The starting design was a 94-residue minibinder that rested two helices against its target, an IS200/IS605 family transposase from Actinomycetes.

Target sequence: MDQETVVRPEKPPVWRCEAELVFVTKVHGVVFTEAVRTDCERIVRDVCDDFHVKLVTFTSGDDHVALRVSYPPTVQVSKLVNSLKGVSSRHLRRLHPELLEPFLWEGRLWSRSYFCGTVGPGDLDREIAAYLDSQHRSGSRLSALDDSMTAPARKVGP

Starting binder sequence: SREERMAEVLEEILRGFMKLVTDYVENGKNKAELELIMAVARQANKADHGDEGELQPLLEKFEEVIREFKKNGFDPEALAVIESLEQLLRDFMQ

Here is the predicted structure of the unmutated complex.
């Protein structure tokens, strides 16, 4: 006799999906001046907002950007990356034509590759460094940056 | 290796041009000078994506632009930067 169906409000799904995304420029050692980086962050944040993705952090080196994103499970990361690259390339080239045009390759700002690593157990920093090295960024950039980064990190005091 | 040294030289040249182009754009400097600087930068970028056969065309572009700077009495500080970048290339090509 107990056939009454209890209708309860649907609870929203609970998720925690975070990833680090790293894009490198097609041309080595070039592009992310202060002005370009500032515009890139704004554009990337706008794309993330359109995807209902939270941009948790944005950092850049001279020739790459690293994004920490928090995204719902309905987001296909490859589509997010394609949009981030495509929209940022078009807008940055429009905003900074003279800075970027000589340093494009085949009209492309970004390399076709990217790094995507989920936030979890494991050493994302090491994985990102290995990716950058495989793209020949760490070889030339890390040698110069390693000297710079180790000098301040090594306590140089009296 | 020689290929790694070539890549390092070209990356340093491209960084030099990026700084120079940035200075021109952000400080609103002479557009005719900027176009010459961008022409060498484009050729350097092509060489960075090519093989050693692209270095002679790059050297020729450097020499063309240096002549135009001198001929027109263009900014001597920019000319000095361009000449120093050419010297990096010449030193490698020896």
């Amino acid at each position: 006799m107990d056939q009454e169906t209890v209708v309860r409000p649907e609870k929203p799904p609970v998720w925690r999906c975070e990833a680090e995304l790293v894009f490198v420029t097609k041309v080595h050692g070039v592009v992310f001046t202060e002005a370009v980086r500032t515009d890139c962050e704004r554009i990337v944040r706008d794309v993330c907002d359109d995807f209902h993705v939270k941009l948790v952090t944005f950092t850049s080196g001279d020739d790459h950007v690293a994004l920490r994103v928090s995204y719902p499970p309905t987001v296909q990361v490859s589509k997010l990356v394609n949009s981030l690259k495509g929209v940022s390339s078009r807008h940055l080239r429009r905003l900074h034509p003279e800075l970027l045009e000589p340093f494009l390759w085949e009209g492309r700002l970004w390399s076709r590759s990217y790094f995507c690593g989920t936030v979890g157990p494991g050493d994302l920093d090491r994985e990102i460094a290995a990716y950058l090295d495989s793209q020949h960024r760490s070889g030339s950039r890390l040698s110069a940056l390693d000297d710079s980064m180790t000098a301040p990190a090594r306590k140089v005091g009296p | 290796s020689r290929e790694e040294r070539m890549a390092e030289v070209l990356e340093e040249i491209l960084r030099g041009f990026m700084k120079l182009v940035t200075d021109y754009v952000e400080n609103g400097k002479n557009k005719a000078e900027l176009e010459l600087i961008m022409a060498v930068a484009r050729q350097a970028n092509k060489a960075d994506h090519g093989d050693e056969g692209e270095l002679q065309p790059l050297l020729e572009k450097f020499e063309e632009v240096i002549r135009e700077f001198k001929k027109n009495g263009f900014d001597p500080e920019a000319l000095a930067v361009i000449e120093s970048l050419e010297q990096l290339l010449r030193d490698f090509m020896q």

The binder's first helix contacted the target's V27–V31 loop and its helical residues L99 and F103. The second ran along target residues E98 to W105, with salt bridges from binder K31 to target E98 and binder R42 to target E101. All structures and outcomes here are model predictions, and experiments might show something different.

## Variant 1: L14F and N45S

Binder L14 and N45 both touched target V27 and F103, and N45 also hydrogen-bonded to the backbone of target P102 and L104. The prediction for L14F with N45S: a much worse binder. No reliable pose emerged. Phenylalanine may have crowded the site, or serine may have been too short to reach the backbone.

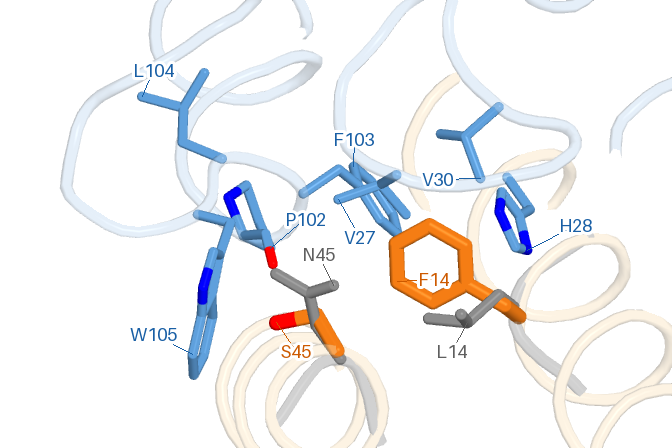
L14F and N45S overlaid on the earlier pose near target V27, P102, F103 and L104, with old side chains gray, new ones orange and target residues blue. The close-ups each come from a single predicted structure, whose polar contacts are dashed; only those that persist from model to model count as bonds in the text.

## Variant 2: R15M and T22Q

Binder R15 grazed target G29, while binder T22 lay against target L99. Given R15M and T22Q, the variant was expected to fall far short of the incumbent, still the starting design. Its placement was uncertain. A longer polar side chain may have suited the leucine poorly, though losing the arginine could also have mattered.

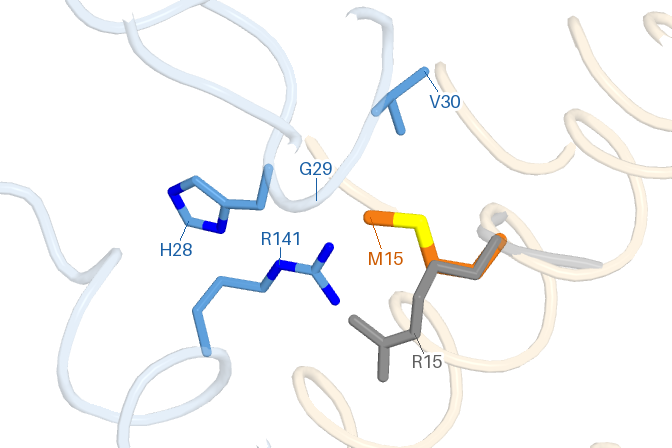
R15M overlaid on the earlier pose near target H28, G29, V30 and R141.

## Variant 3: E11N and M18R

Binder E11 hydrogen-bonded to target H28, and binder M18 nestled against target V30, V31 and F103. With E11N and M18R, the binder appeared in the model to bind more tightly, and it became the incumbent.

N11 only brushed H28, but R18 kept methionine's partners and added a hydrogen bond to the backbone of target G29. Elsewhere, binder K46 met target W105 and binder K31 lost its salt bridge. Arginine plausibly helped by pairing a greasy stem with a hydrogen-bonding tip, although its effect was not isolated.

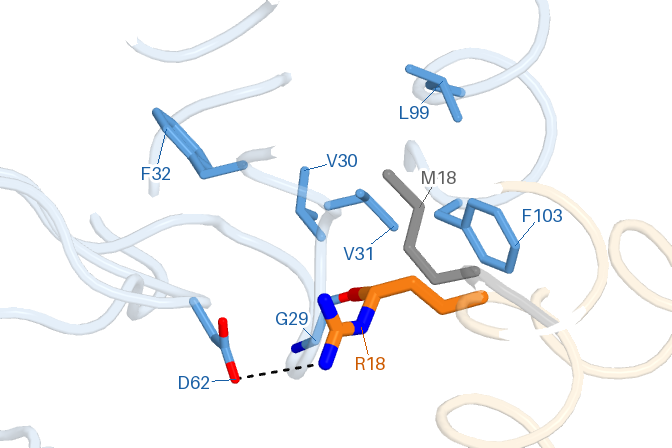
M18R among target G29, V30, V31 and F103.

## Variant 4: V21P and R42Q

Binder V21 sat against target L99 and F103, while binder R42 touched target P102 and formed the salt bridge with target E101. The predicted effect of V21P and R42Q was to reduce binding sharply, leaving no trustworthy pose. Proline tends to disrupt helices and glutamine cannot form a salt bridge, so either could have been responsible.

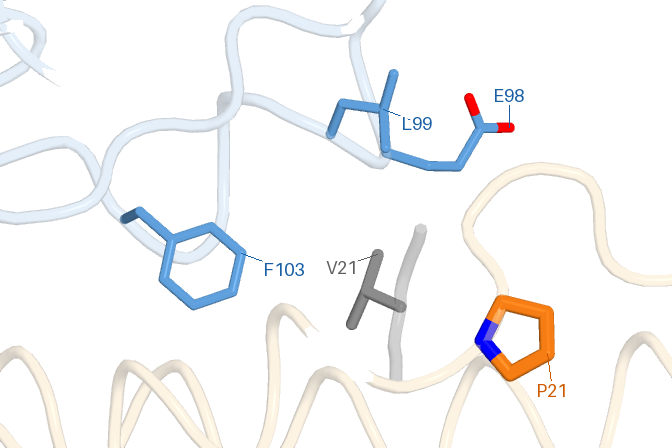
V21P overlaid on the earlier pose near target E98, L99 and F103.

## Variant 5: M38E and A41Q

Binder M38 leaned on target E98 and P102, and binder A41 on target F103. Modeling suggested that, upon M38E and A41Q, the binder lost much of its affinity. The complex was poorly defined. The new glutamate may have been repelled by target E98 and E101, and glutamine may have overfilled alanine's space.

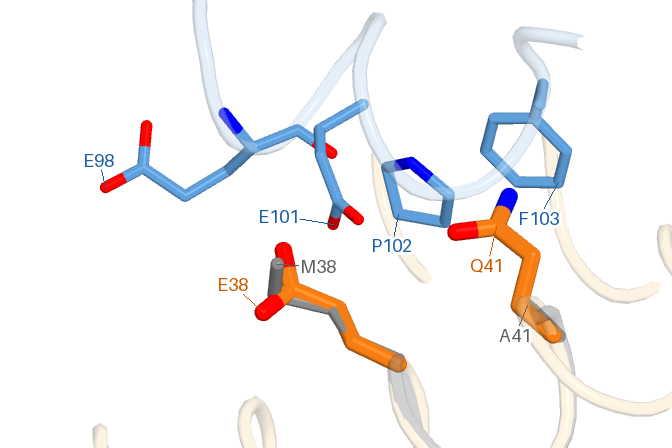
M38E and A41Q overlaid on the earlier pose near target E98, E101, P102 and F103.

## Variant 6: L14N and E26D

Binder L14 contacted target F103, whereas binder E26 only skimmed target T33. The forecast for L14N with E26D: a far weaker binder. N14 hardly reached F103 and D26 made no lasting contact, although binder D48 gained a backbone hydrogen bond with target R141. Losing nonpolar cover over F103 seemed the likelier cause.

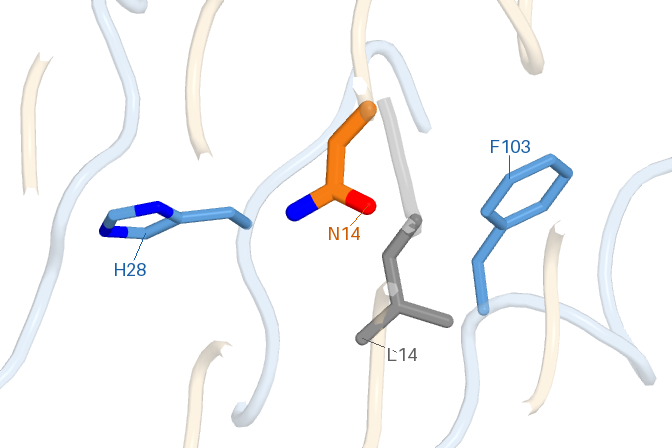
L14N beside target H28 and F103.

## Variant 7: R18T and V21M

Binder R18 bonded to the backbone of target G29 and touched target V30, V31 and F103, while binder V21 met target L99 and F103. Given R18T and V21M, the variant was expected to trail the incumbent badly.

The pose shifted. T18 bonded to the V30 backbone but lost G29 and V31, and M21 traded L99 for target P102. Despite some new contacts, binder F17 and A41 left F103, and binder V25 left L99. The altered side-chain lengths probably upset the fit around this hydrophobic patch.

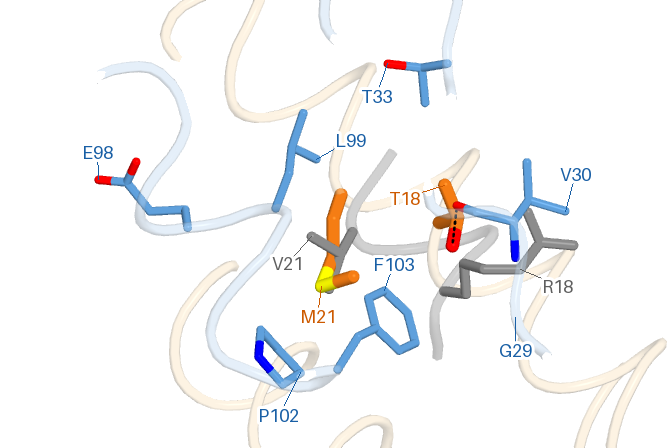
R18T and V21M near target V30, L99, P102 and F103.

## Variant 8: N11L and H49F

Binder N11 lightly touched target H28, and binder H49 rested against target W105. With N11L and H49F, predicted binding was much weaker, and the model could not place the binder with confidence. Both substitutions removed hydrogen-bonding groups, but the earlier contacts did not explain so large a loss.

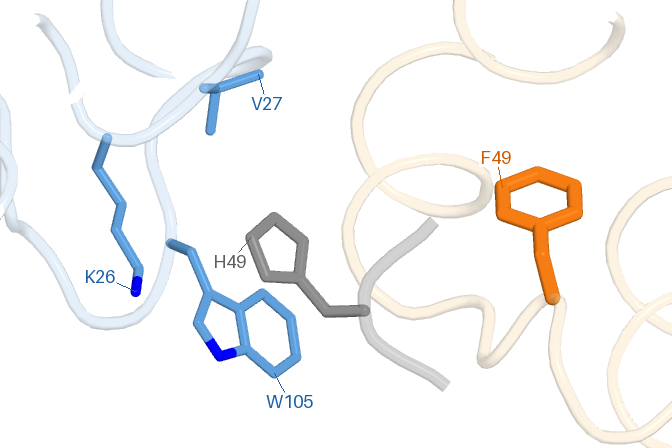
H49F overlaid on the earlier pose near target V27 and W105.

## Variant 9: F17V and M38S

Binder F17 touched target F103, and binder M38 spanned target E98 and P102. What F17V and M38S did to modeled binding was reduce it greatly. No dependable arrangement was found. Both side chains became shorter and less favorable to a helix, which may have left gaps or loosened the binder's fold.

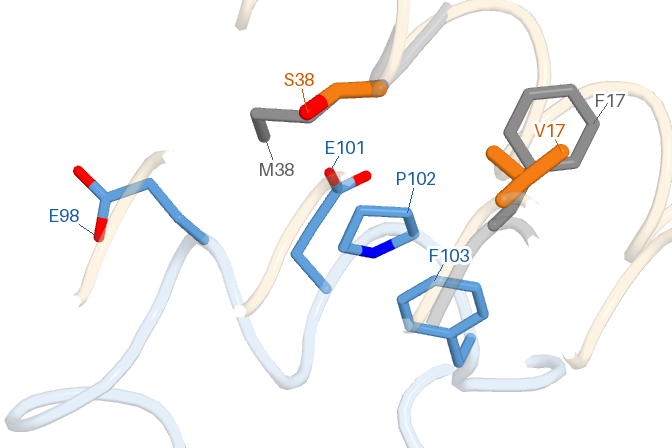
F17V and M38S overlaid on the earlier pose near target E98, P102 and F103.

## Variant 10: V25E and L34T

Binder V25 lay against target E98 and L99, while binder L34 just reached E98. Modeling suggested that, upon V25E and L34T, affinity fell steeply, and the pose was unresolved. A negative charge beside E98 and L99 was a plausible cause, though threonine could also have weakened the second helix.

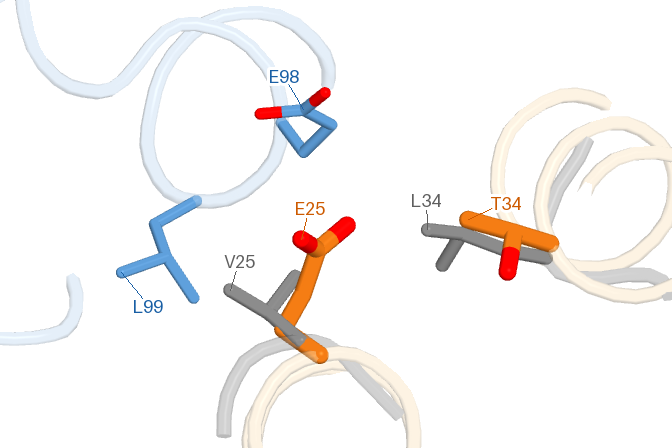
V25E and L34T overlaid on the earlier pose near target E98 and L99.

## Variant 11: N45L and H49W

Binder N45 hydrogen-bonded to the backbone of target P102 and L104, and binder H49 touched target W105. The prediction for N45L with H49W: a much poorer binder, with no settled pose. Leucine, though close to asparagine in size, lacks the amide that made those bonds. Tryptophan's bulk may have added to the loss.

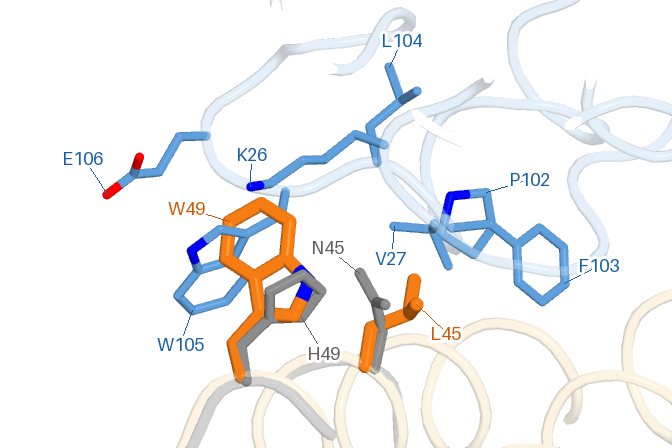
N45L and H49W overlaid on the earlier pose near target P102, L104 and W105.

## Variant 12: R18H and L34Y

Binder R18 reached across target G29, V30, V31 and F103, whereas binder L34 had only a glancing contact with target E98. Given R18H and L34Y, the variant was expected to bind far less well than the incumbent. Its position remained doubtful. Histidine may have lacked arginine's reach and charge, or tyrosine may have fitted poorly.

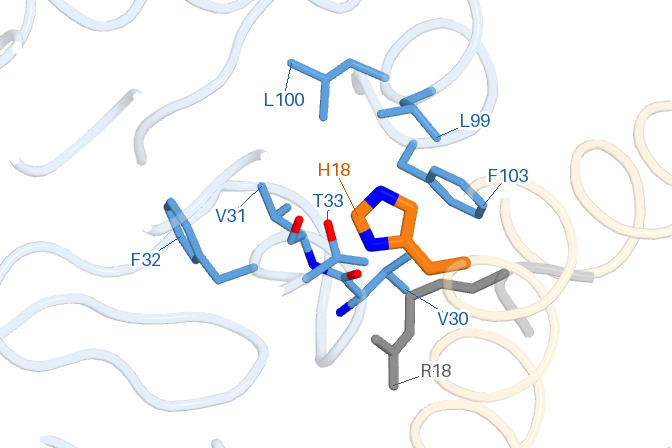
R18H near target V30, V31, L99 and F103.

## Variant 13: R18I and K46Y

Binder R18 linked the target's G29–V31 stretch with target F103, and binder K46 lay against target W105. With R18I and K46Y, the binder appeared to bind much less tightly in the model, which gave no credible pose. Lost hydrogen bonding alone was an unlikely explanation, since the original methionine had been accommodated. Isoleucine's branched shape, or the new tyrosine, may have interfered.

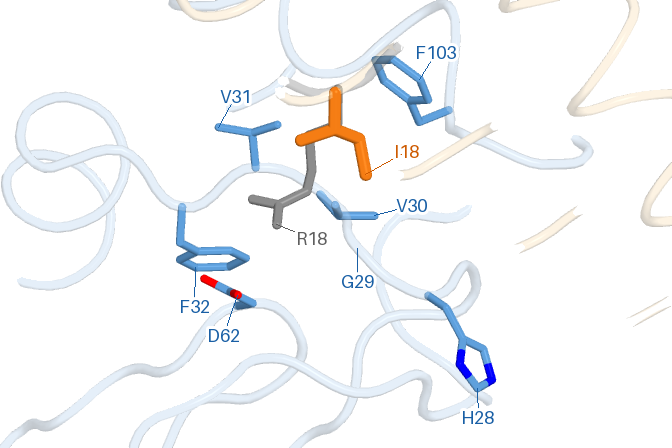
R18I overlaid on the earlier pose near target G29, V30, V31 and F103.

## Variant 14: N11D and D48Y

Binder N11 made only faint contact with target H28, and binder D48 had no consistent partner. The predicted effect of N11D and D48Y was to improve binding, and both were carried into a new incumbent.

D11 hydrogen-bonded to H28, and Y48 settled against the same histidine. As the pose shifted, binder R18 bonded to the H28 backbone, binder R15 met target G29, and binder K46 left target W105. Engaging H28 from both helices probably helped, though the two contributions could not be separated.

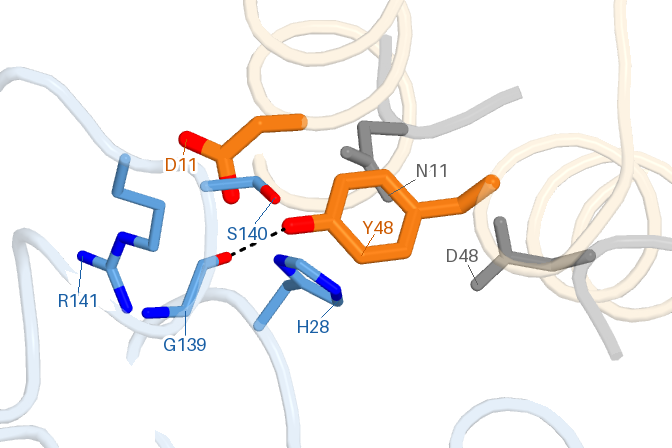
N11D and D48Y near target H28, S140 and R141.

## Variant 15: F17L and R18K

Binder F17 touched target F103. Binder R18 now bonded to the backbone of target H28 and L99, while contacting target G29–V31 and F103. Modeling suggested that, upon F17L and R18K, the binder gained affinity, making this variant the incumbent.

L17 kept the F103 contact. K18 bonded to the V30 backbone and lay along L99 and F103, while binder V25 lost L99. The contacts did not clearly explain the gain, though the slimmer pair may have fitted better around F103.

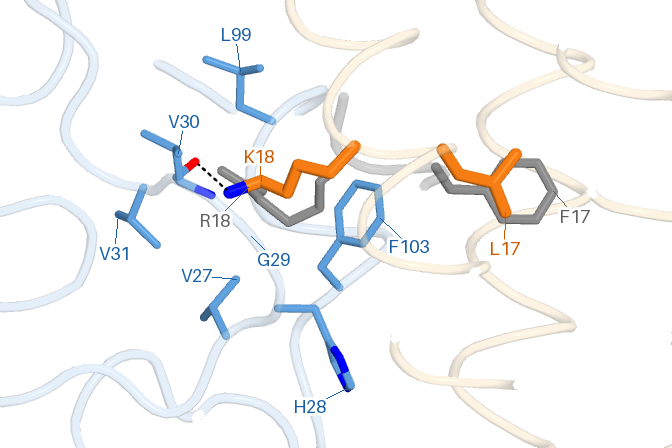
F17L and R18K near target V30, L99 and F103.

## Variant 16: T22M and E26S

Binder T22 rested against target L99, and binder E26 grazed target T33. The forecast for T22M with E26S: a far worse binder, without a convincing pose. Since the variant containing T22Q also fared badly, length may have mattered more than polarity here. Position 26, however, had also changed in another much weaker variant.

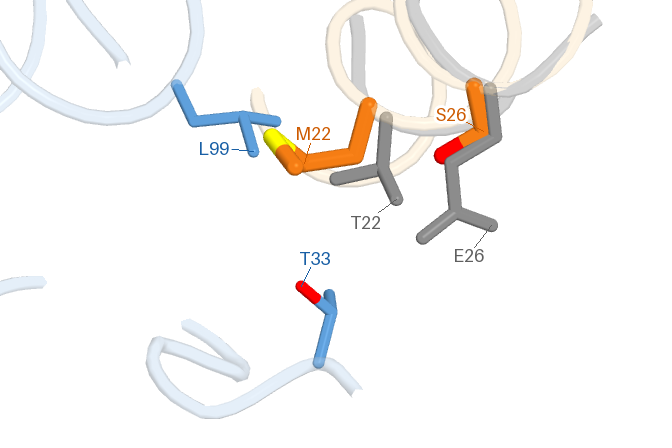
T22M and E26S overlaid on the earlier pose near target T33 and L99.

## What the target wanted

The best design was variant 15, which differed from the start by E11D, F17L, M18K and D48Y. It was predicted to bind far better than the start, through a confidently modeled interface.

Final binder sequence: SREERMAEVLDEILRGLKKLVTDYVENGKNKAELELIMAVARQANKAYHGDEGELQPLLEKFEEVIREFKKNGFDPEALAVIESLEQLLRDFMQ

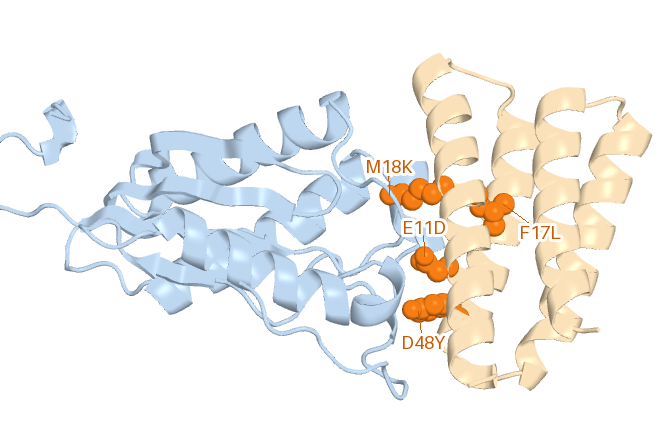
The final complex, with the target pale blue, the binder pale orange and side chains that differ from the start as orange spheres.

Because substitutions came in pairs, each positional preference remained an inference. The predictions favored a snug, largely nonpolar collar around target F103, formed by binder L14, L17, V21, A41 and the stem of K18. Binder position 18 did best with a long, flexible, positive side chain able to hydrogen-bond to the target's backbone. Target H28 was best served by a hydrogen-bond acceptor at binder position 11 together with an aromatic ring at 48, which finally also touched target L145.

The favored designs also kept compact T22 against target L99, uncharged V25 and M38 beside target E98, positive R42 opposite target E101, the N45 amide on the target's backbone, and H49 against target W105. The predictions argued against acidic residues near target E98, proline within the first helix, short or branched side chains at binder position 18, and extra bulk at binder positions 14, 21, 22, 41 and 49.